The target is a DUF1266 domain-containing protein from Paenibacillus.

Target sequence: MPSEYNKQQRKQLELYFRCLSSVCTDSVMGYHYIPFGFPFTDRFLRRSSMKKAFSAWSVTNKESLLSRIHWLLEDGLREEYKKLHMSLAARNEVSRKRYVESSVDHPDHAKVVIVNAFLNQFPSGEIAAFGGAWAIYMCNMGIAYGYLTKEEAWGMKLKAAHHLQNCYKSWEDYLAAFAAGNSYFASDSEMKMQAHITSRASTLLGSSTLAMDKAKWGLA

Starting minibinder sequence: MSKKLTLEEKIKILEKQTKEFEKELKLSEKFAKKALKERLKEVEKESKGKSKEEQEKLKEEARKSHKKHTSFAIRLAILLFLIWANPLMTSN

Folding the sequences together gives this model.
């Protein structure tokens, strides 16, 4: 019965965790995911769909799920993004344009374009939002699929939320960083960039508006 | 002899994707509008026992906050779309 958090506090924080990770849903799911999460019946009725989602992240069991969550929280492409961001930020506009144009034949051209496009959207160059949002989403999907207990997921979600609050001062900063990081990660998928970006644009409008309405930044 | 995409083909692809983006934007705006309705109902519930003046003030705060969030989300969504469009117009 007694716990570190009472029932109402845990309910509020679980809603906040769903708000933080709602940017990971598709265009329609935010209206279901934010208020309701993954219902218990998803374990049976949506198991194939969740298996596909996990496979996209190379997750096939509890061990690989925990490994992916760890990578998202500790790595999450943060260092490589920040290096490129700071390199571009140090250039004047003319030099930056030339650098981006000269990279057209480089394998990383899409990444350079993305980092340049977001340069003025969040000056920190910190994309912890990408790893944090996905880590929380995978925790919730892991409960629904049966890989994780609620207790195991709770600790990791709370850790992720505290980390994100240390990195960002507002929903707006968080969402800009997520958009940048998620696009950066997706740029390795050449032929699907177009569909991914359109879907992400729809998600950002619908899900993030609801998330910002439902929860104040910094609740944890 | 063969080139990858003509200008005409690039324009047709861009037009198709613009229409799909517009459709997704309208869908998202519809859901955001529905979310505001639900938020206003919650404000009504949470403000039971307060004067009508206090309740309407809380509702107006919710409307202003929602408008701010929607404006930001739209701007960010447009940026994402433009990131896509730029490579199409300059590729090949």
């Amino acid at each position: 019965m007694p716990s570190e958090y009472n029932k109402q506090q845990r309910k509020q924080l679980e809603l906040y965790f769903r708000c933080l990770s709602s940017v990971c849903t598709d265009s329609v799911m935010g209206y279901h995911y934010i208020p309701f999460g993954f219902p218990f019946t998803d374990r049976f009725l949506r198991r194939s769909s969740m298996k596909k989602a996990f496979s996209a992240w190379s997750v096939t069991n509890k061990e690989s799920l925990l490994s992916r969550i760890h990578w998202l929280l500790e790595d999450g492409l943060r260092e490589e993004y920040k290096k490129l961001h700071m390199s571009l930020a140090a250039r004047n506009e003319v030099s930056r344009k030339r650098y981006v144009e000269s990279s057209v034949d480089h394998p990383d051209h899409a990444k350079v374009v993305i980092v340049n496009a977001f340069l003025n959207q969040f000056p920190s160059g910190e994309i912890a939002a990408f790893g944090g949002a996905w880590a929380i989403y995978m925790c919730n999907m892991g409960i629904a699929y049966g890989y994780l207990t609620k207790e195991e997921a709770w600790g990791m979600k709370l850790k992720a939320a505290h980390h994100l609050q240390n990195c960002y001062k507002s929903w707006e900063d968080y969402l800009a960083a997520f958009a940048a990081g998620n696009s950066y990660f997706a740029s390795d998928s050449e032929m699907k960039m177009q569909a991914h970006i359109t879907s992400r644009a729809s998600t950002l409008l619908g899900s993030s508006t609801l998330a910002m309405d439902k929860a104040k930044w910094g609740l944890a | 002899m063969s080139k990858k995409l003509t200008l005409e083909e690039k324009i047709k692809i861009l037009e198709k994707q613009t229409k799909e983006f517009e459709k997704e934007l309208k869908l998202s705006e519809k859901f955001a509008k529905k979310a505001l309705k639900e938020r206003l109902k919650e404000v009504e519930k949470e403000s039971k026992g307060k004067s009508k003046e206090e309740q309407e003030k809380l509702k107006e705060e919710a409307r202003k906050s929602h408008k701010k969030h929607t404006s930001f989300a739209i701007r960010l969504a447009i940026l994402l779309f433009l990131i896509w469009a730029n490579p199409l117009m300059t590729s090949n």

Every structure and outcome here comes from computer prediction, not from a laboratory assay.

What happens when the binder's proline 87 is changed to isoleucine? This proline, in the second helix, has no lasting contact with the target. Predicted binding is improved, and the variant becomes the working design. Ile87 settles against the target's Ala110, Val113 and Ile114. It probably covers a hydrophobic patch that proline left unused, and it may also suit the helix better.

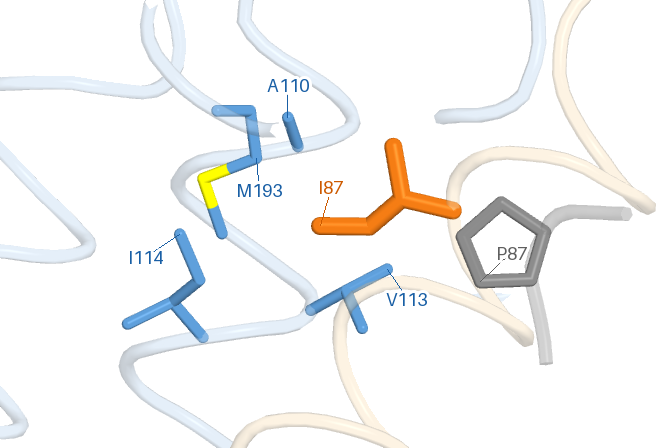
Proline 87 to isoleucine near target Ala110, Val113 and Ile114, with the old side chain gray, the new one orange and target residues blue. Dashes in these pictures mark polar contacts in a single prediction; a bond that most other predictions lack is treated as absent in the text.

How does the second helix respond to alanine 73 to lysine, leucine 76 to glutamate and leucine 80 to isoleucine? Ala73 rests on the target's Leu204 and Leu205, Leu76 on its Phe118, Leu175, Ala176, Ala179 and Leu204, and Leu80 on its Phe118 and Ala179. The variant comes out far behind in the prediction. Lys73 gains hydrogen bonds to the target and Ile80 stays well packed, but Glu76 only grazes its surroundings. A charge in that hydrophobic pocket is the likeliest cost, though the mutations are not tested separately.

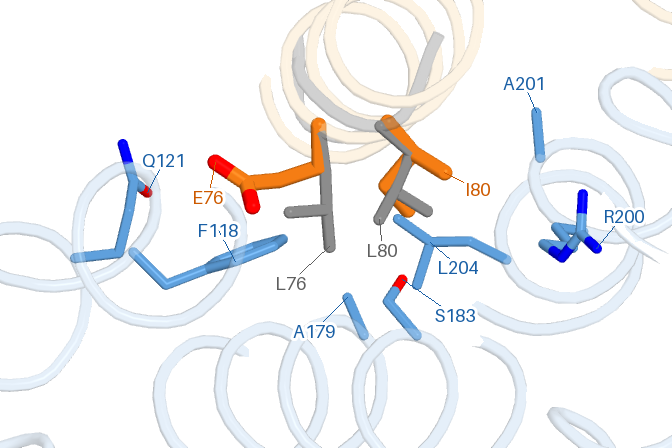
Leucine 80 to isoleucine and leucine 76 to glutamate, with target Phe118, Ala179 and Leu204.

What about glutamine 17 to asparagine, serine 28 to glycine and isoleucine 83 to threonine? In the first helix, Gln17 touches the target's Gln194, while Ser28 meets its Leu205 and hydrogen-bonds to its Ser202 backbone. Ile83 lies on the target's Ile114, Ala117 and Phe118. This variant outperforms in silico and is the new working design. Asn17 keeps its partner, Thr83 trades Phe118 for Val113, and Gly28 makes little contact. The binder's Glu29 and Ala32 now reach Leu205, so glycine may let the helix sit closer, but no single mutation can be credited.

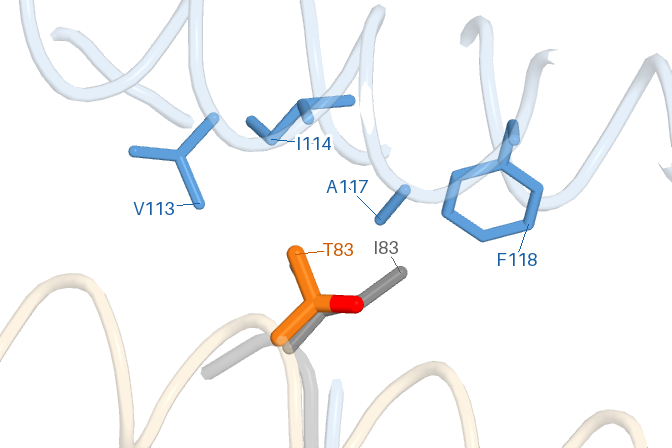
Isoleucine 83 to threonine, with target Val113, Ile114, Ala117 and Phe118.

Does it matter if asparagine 86, which touches the target's Val113, becomes tyrosine? Predicted binding is essentially unchanged, so the working design keeps asparagine. Tyr86 meets the same valine, and the larger ring seems to find nothing further to cover.

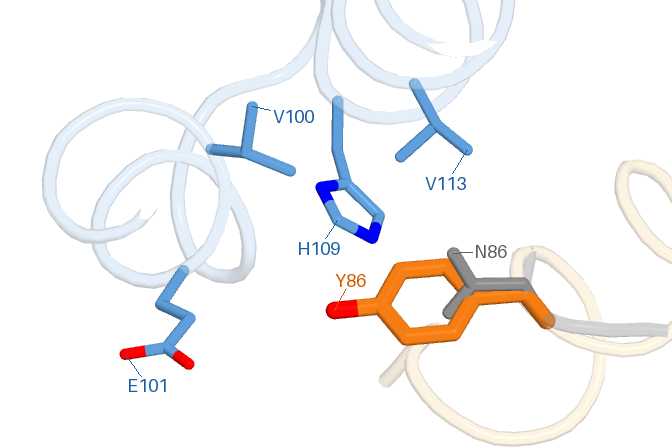
Asparagine 86 to tyrosine, with target His109 and Val113.

What does leucine 76 to phenylalanine do on its own? The leucine nestles among the target's Leu175, Ala176, Ala179 and Leu204. The mutation is predicted to diminish binding and is dropped. The ring retains Ala176 but leaves the other three for the target's Phe118 and Gln121. Being hydrophobic is apparently not enough here, and the pocket seems to fit leucine's branched shape better.

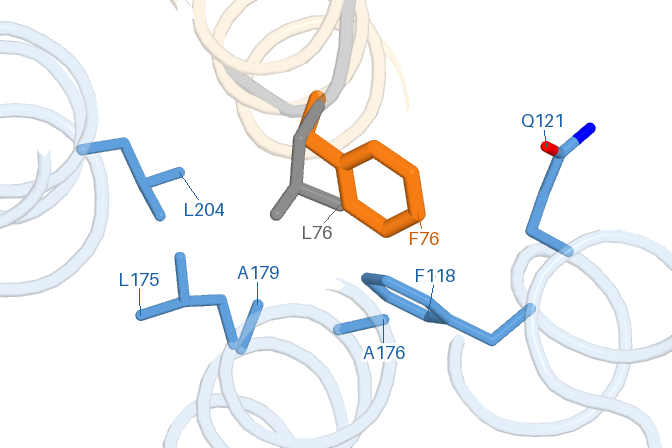
Leucine 76 to phenylalanine, with target Phe118, Leu175, Ala176, Ala179 and Leu204.

How does the binder fare with glutamate 20 to asparagine? The glutamate lies against the target's Thr198. The change is predicted to be harmless, but offers no gain and is not kept. The shorter Asn20 hardly reaches the threonine, suggesting that this contact contributes little.

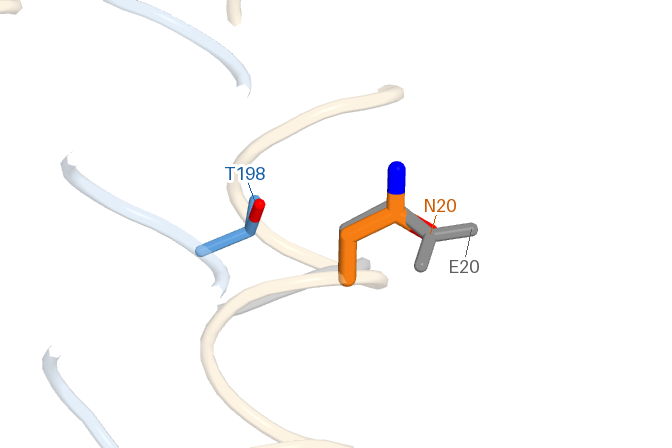
Glutamate 20 to asparagine beside target Thr198.

What follows from phenylalanine 31 to leucine, where the binder's ring rests on the target's Val28 and Tyr31? The variant comes out about level in the prediction, and phenylalanine stays. Leu31 holds both contacts and adds the target's Gly206, so an aliphatic side chain appears to serve as well as an aromatic one.

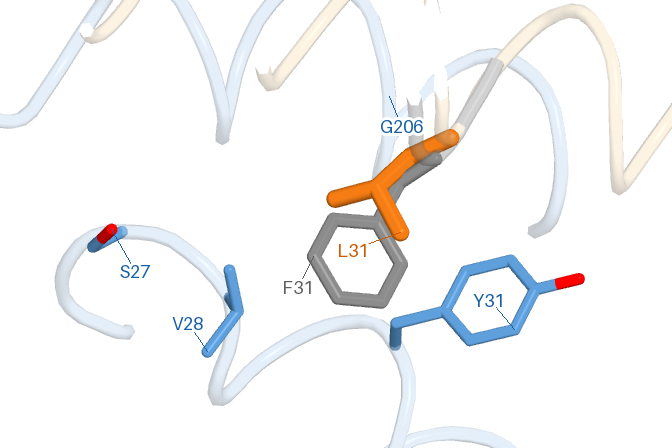
Phenylalanine 31 to leucine, with target Val28, Tyr31 and Gly206.

And alanine 32 to lysine, at a position that packs against the target's Leu205 and Thr209? Predicted binding hardly moves, and the mutation is set aside. Lys32 only brushes those residues, while the binder's His66 gains a hydrogen bond to the target's Asp213. Small losses and gains may cancel.

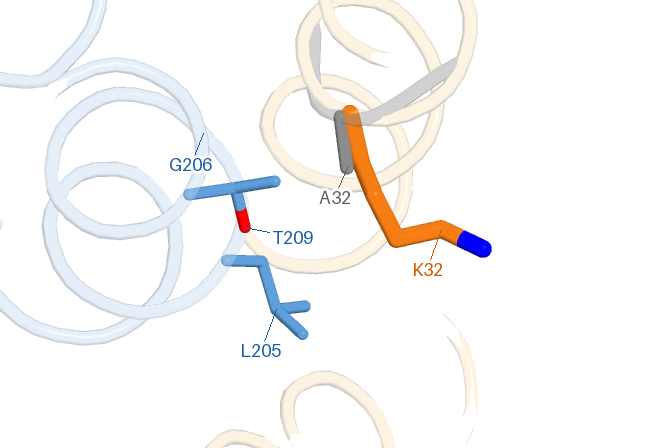
Alanine 32 to lysine, with target Leu205, Gly206 and Thr209.

What is the effect of combining phenylalanine 21 to glutamine, alanine 77 to methionine and leucine 80 to tyrosine? Phe21 and Ala77 both touch the target's Ala201, and Leu80 sits among its Phe118, Ala179, His196 and Arg200. The variant underperforms in silico and is discarded. Gln21 loses contact, Met77 extends to the target's Leu205, and Tyr80 keeps only Ala179 while adding Ile197. The binder's Trp84 also loses its hydrogen bond to the target's Glu190. Extra bulk at 77 and 80 may disturb the helix's seating, though the loss at 21 could contribute too.

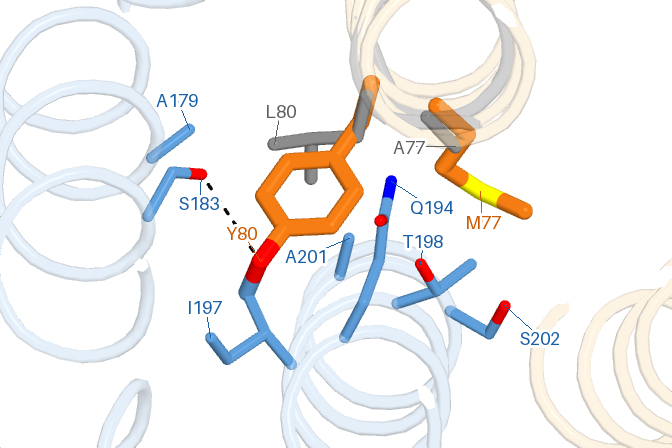
Leucine 80 to tyrosine and alanine 77 to methionine, with target Ala179, Ile197 and Ala201.

What if the binder's last residue, asparagine 92, becomes histidine? The asparagine hydrogen-bonds to Asp105 in a target loop. The change is predicted to be neutral and is not adopted. His92 gives up that bond and leans on the target's Val104. A chain end is often mobile, which may explain the indifference.

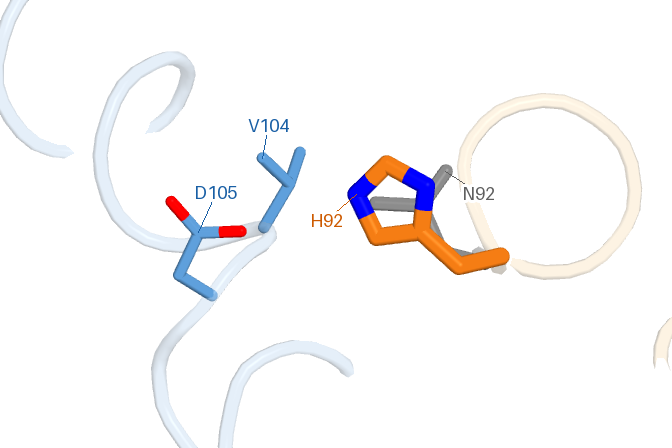
Asparagine 92 to histidine, with target Val104 and Asp105.

How does glutamate 24 to methionine turn out? The glutamate packs against the target's Thr198 and Ser202 and hydrogen-bonds to the serine. Predicted binding is about the same, leaving the working design as it is. Met24 preserves the packing without the hydrogen bond, so the side chain's reach may count for more than its charge.

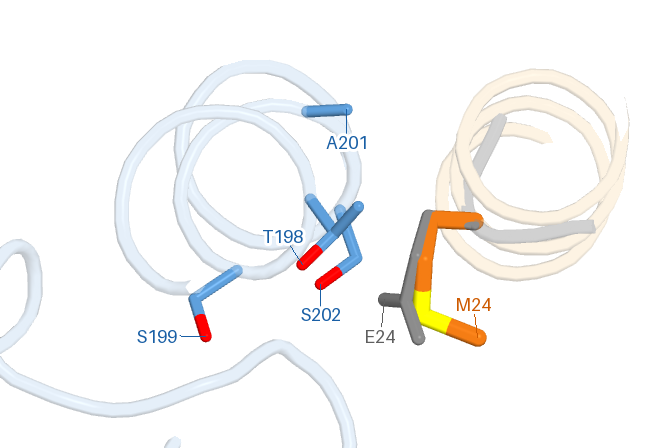
Glutamate 24 to methionine, with target Thr198 and Ser202.

What about phenylalanine 21 to leucine, glutamate 24 to glutamine and asparagine 92 to glutamine together? The original residues contact the target's Ala201, its Thr198 and Ser202, and its Asp105, respectively. The variant performs much like the working design in silico and does not replace it. Gln24 keeps glutamate's contacts and adds a hydrogen bond to the target's Ser27, while Leu21 and Gln92 make only glancing contact. These positions seem to tolerate conservative changes.

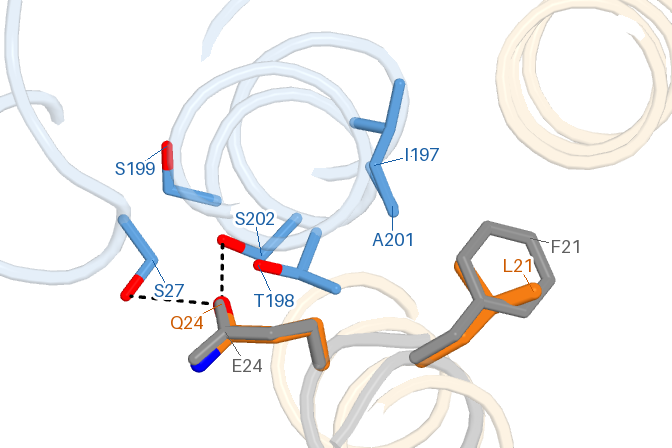
Glutamate 24 to glutamine and phenylalanine 21 to leucine, with target Ser27, Thr198, Ala201 and Ser202.

Where do alanine 73 to valine, leucine 79 to phenylalanine and isoleucine 87 to glutamate lead? Ala73 touches the target's Leu205, Leu79 its Phe118 and Gln121, and Ile87 its Ala110, Val113 and Ile114. Predicted binding is sharply reduced, and none is kept. Val73 and Phe79 each add a contact, but Glu87 largely leaves the hydrophobic patch, and the binder's Leu76 slips away from the target's Ala176 and Leu204. Given isoleucine's earlier benefit, the charge at 87 is a likely cause, although the two bulkier residues may also shift the helix.

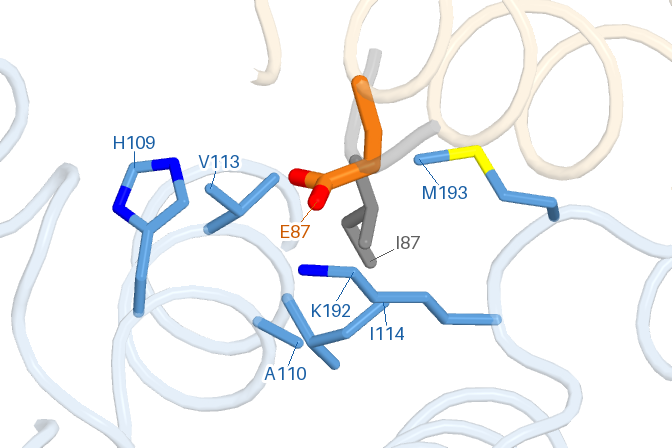
Isoleucine 87 to glutamate, with target Ala110, Val113 and Ile114.

What comes of glycine 28 to aspartate, serine 65 to asparagine and leucine 88 to methionine? Gly28 skims the target's Ser202, Leu205 and Gly206, Ser65 has no regular partner, and Leu88 just reaches the target's Glu190. The combination is predicted to be harmful and is dropped. Neither Asn65 nor Met88 engages the target. Asp28 presses on Leu205 and Gly206, while the binder's Glu29 and Ala32 lose Leu205. A charged side chain at 28 may push this stretch of helix away, though its effect is not isolated.

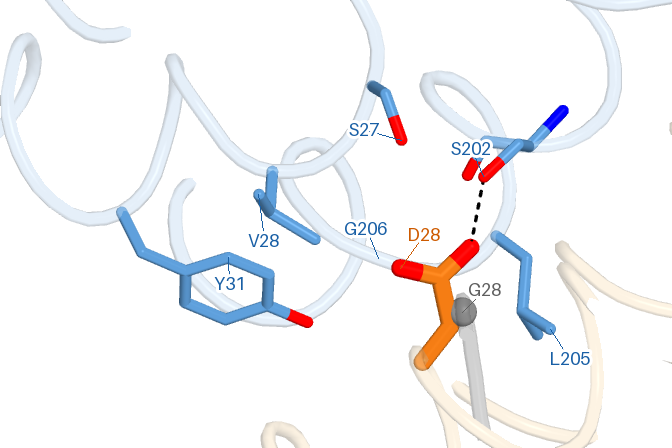
Glycine 28 to aspartate, with target Ser202, Leu205 and Gly206.

How do glutamate 24 to valine, lysine 34 to glutamine and arginine 39 to asparagine act together? Glu24 meets the target's Thr198 and Ser202, Lys34 its Tyr31, and Arg39 its Asp213. The variant falls behind in the prediction, so the working design stands. Val24 exchanges Thr198 for Ala201 and cannot hydrogen-bond to Ser202, Gln34 loses the tyrosine, and Asn39 still touches the aspartate but without an opposite charge. Since methionine was tolerated at 24, the missing hydrogen bond is an unlikely explanation. Valine's short, branched shape or either other mutation could be responsible.

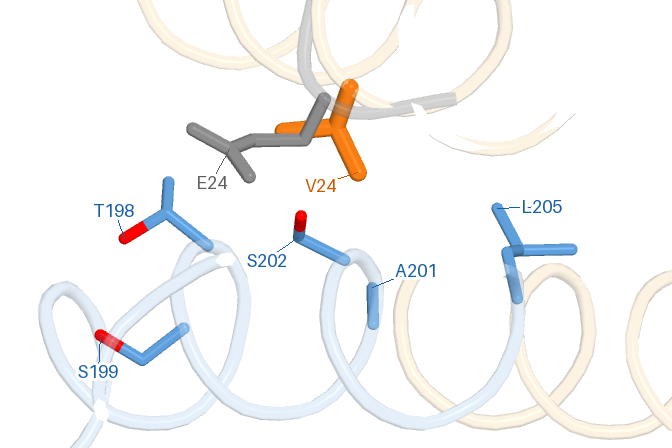
Glutamate 24 to valine, with target Thr198, Ala201 and Ser202.

What happens with phenylalanine 72 to leucine, alanine 77 to lysine and leucine 88 to glutamine? Phe72 lies on the target's Glu172 and Leu175, Ala77 faces its Ala201, and Leu88 grazes its Glu190. The variant badly underperforms in silico and is discarded. The binder shifts on the target, and its residues 17, 21 and 24 lose contacts. Leu72 swaps Leu175 for the target's Met212, Gln88 has no partner, and Lys77 leaves Ala201 to hydrogen-bond to the backbone of the target's Ser202. Lysine probably cannot fit alanine's space. Methionine there also accompanied a predicted loss, though neither was tried alone.

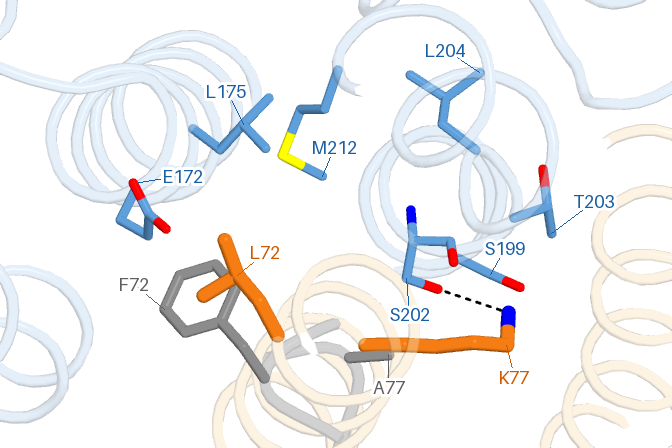
Alanine 77 to lysine and phenylalanine 72 to leucine, with target Glu172, Leu175, Ser202 and Met212.

What does lysine 34 to leucine do, given that the lysine rests on the target's Tyr31? Predicted binding is effectively unchanged, and lysine stays. Leu34 keeps the contact, suggesting that the tyrosine uses lysine's hydrocarbon stem rather than its charge.

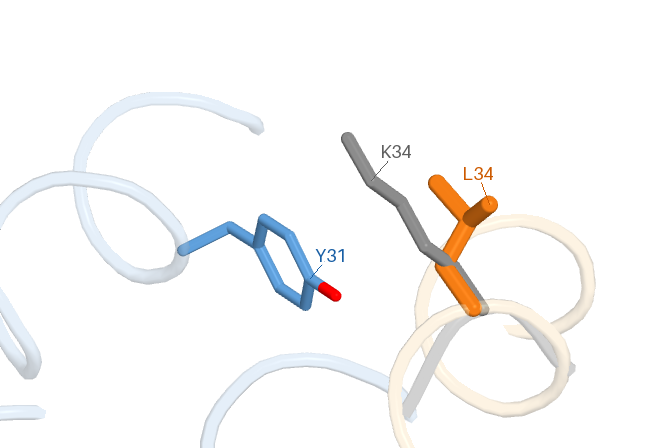
Lysine 34 to leucine beside target Tyr31.

The best design overall carries proline 87 to isoleucine, glutamine 17 to asparagine, serine 28 to glycine and isoleucine 83 to threonine. It comes out far ahead of the start in the prediction, and its interface is modelled with confidence.

Final sequence: MSKKLTLEEKIKILEKNTKEFEKELKLGEKFAKKALKERLKEVEKESKGKSKEEQEKLKEEARKSHKKHTSFAIRLAILLFLTWANILMTSN

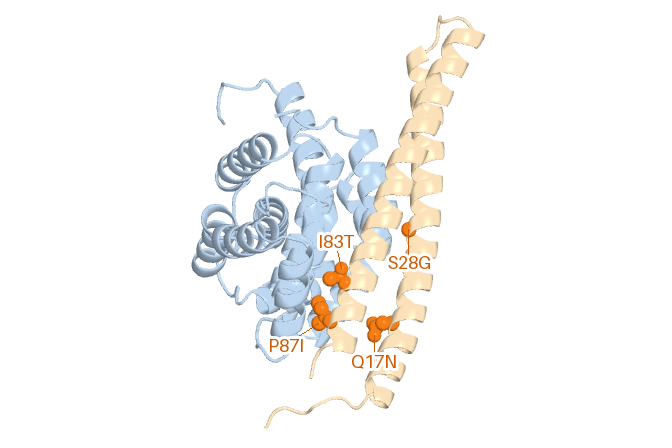
The whole final complex, with the target pale blue, the binder pale orange and side chains that differ from the start as orange spheres.

The predictions favor a binder whose second helix lays well-fitted hydrophobic side chains along the target. The clearest preferences are leucine at 76, in the pocket formed by the target's Leu175, Ala176, Ala179 and Leu204, and isoleucine at 87, over its Ala110, Val113 and Ile114. The binder's Phe72, Leu79, Leu80 and Trp84 extend this face, and threonine is accommodated at 83. Evidence from combined mutations points to small residues at 28, 73 and 77, facing the target's Ala201 and Leu205.

Binder positions 20, 31, 32, 34, 86 and 92 accept the substitutions tried, and 24 accepts long side chains, whether polar or not. The predictions argue against phenylalanine at 76 and, less directly, against charges at 28, 76 or 87 and extra bulk at 73, 77 or 80. New hydrogen bonds do not appear to make up for disturbed hydrophobic packing.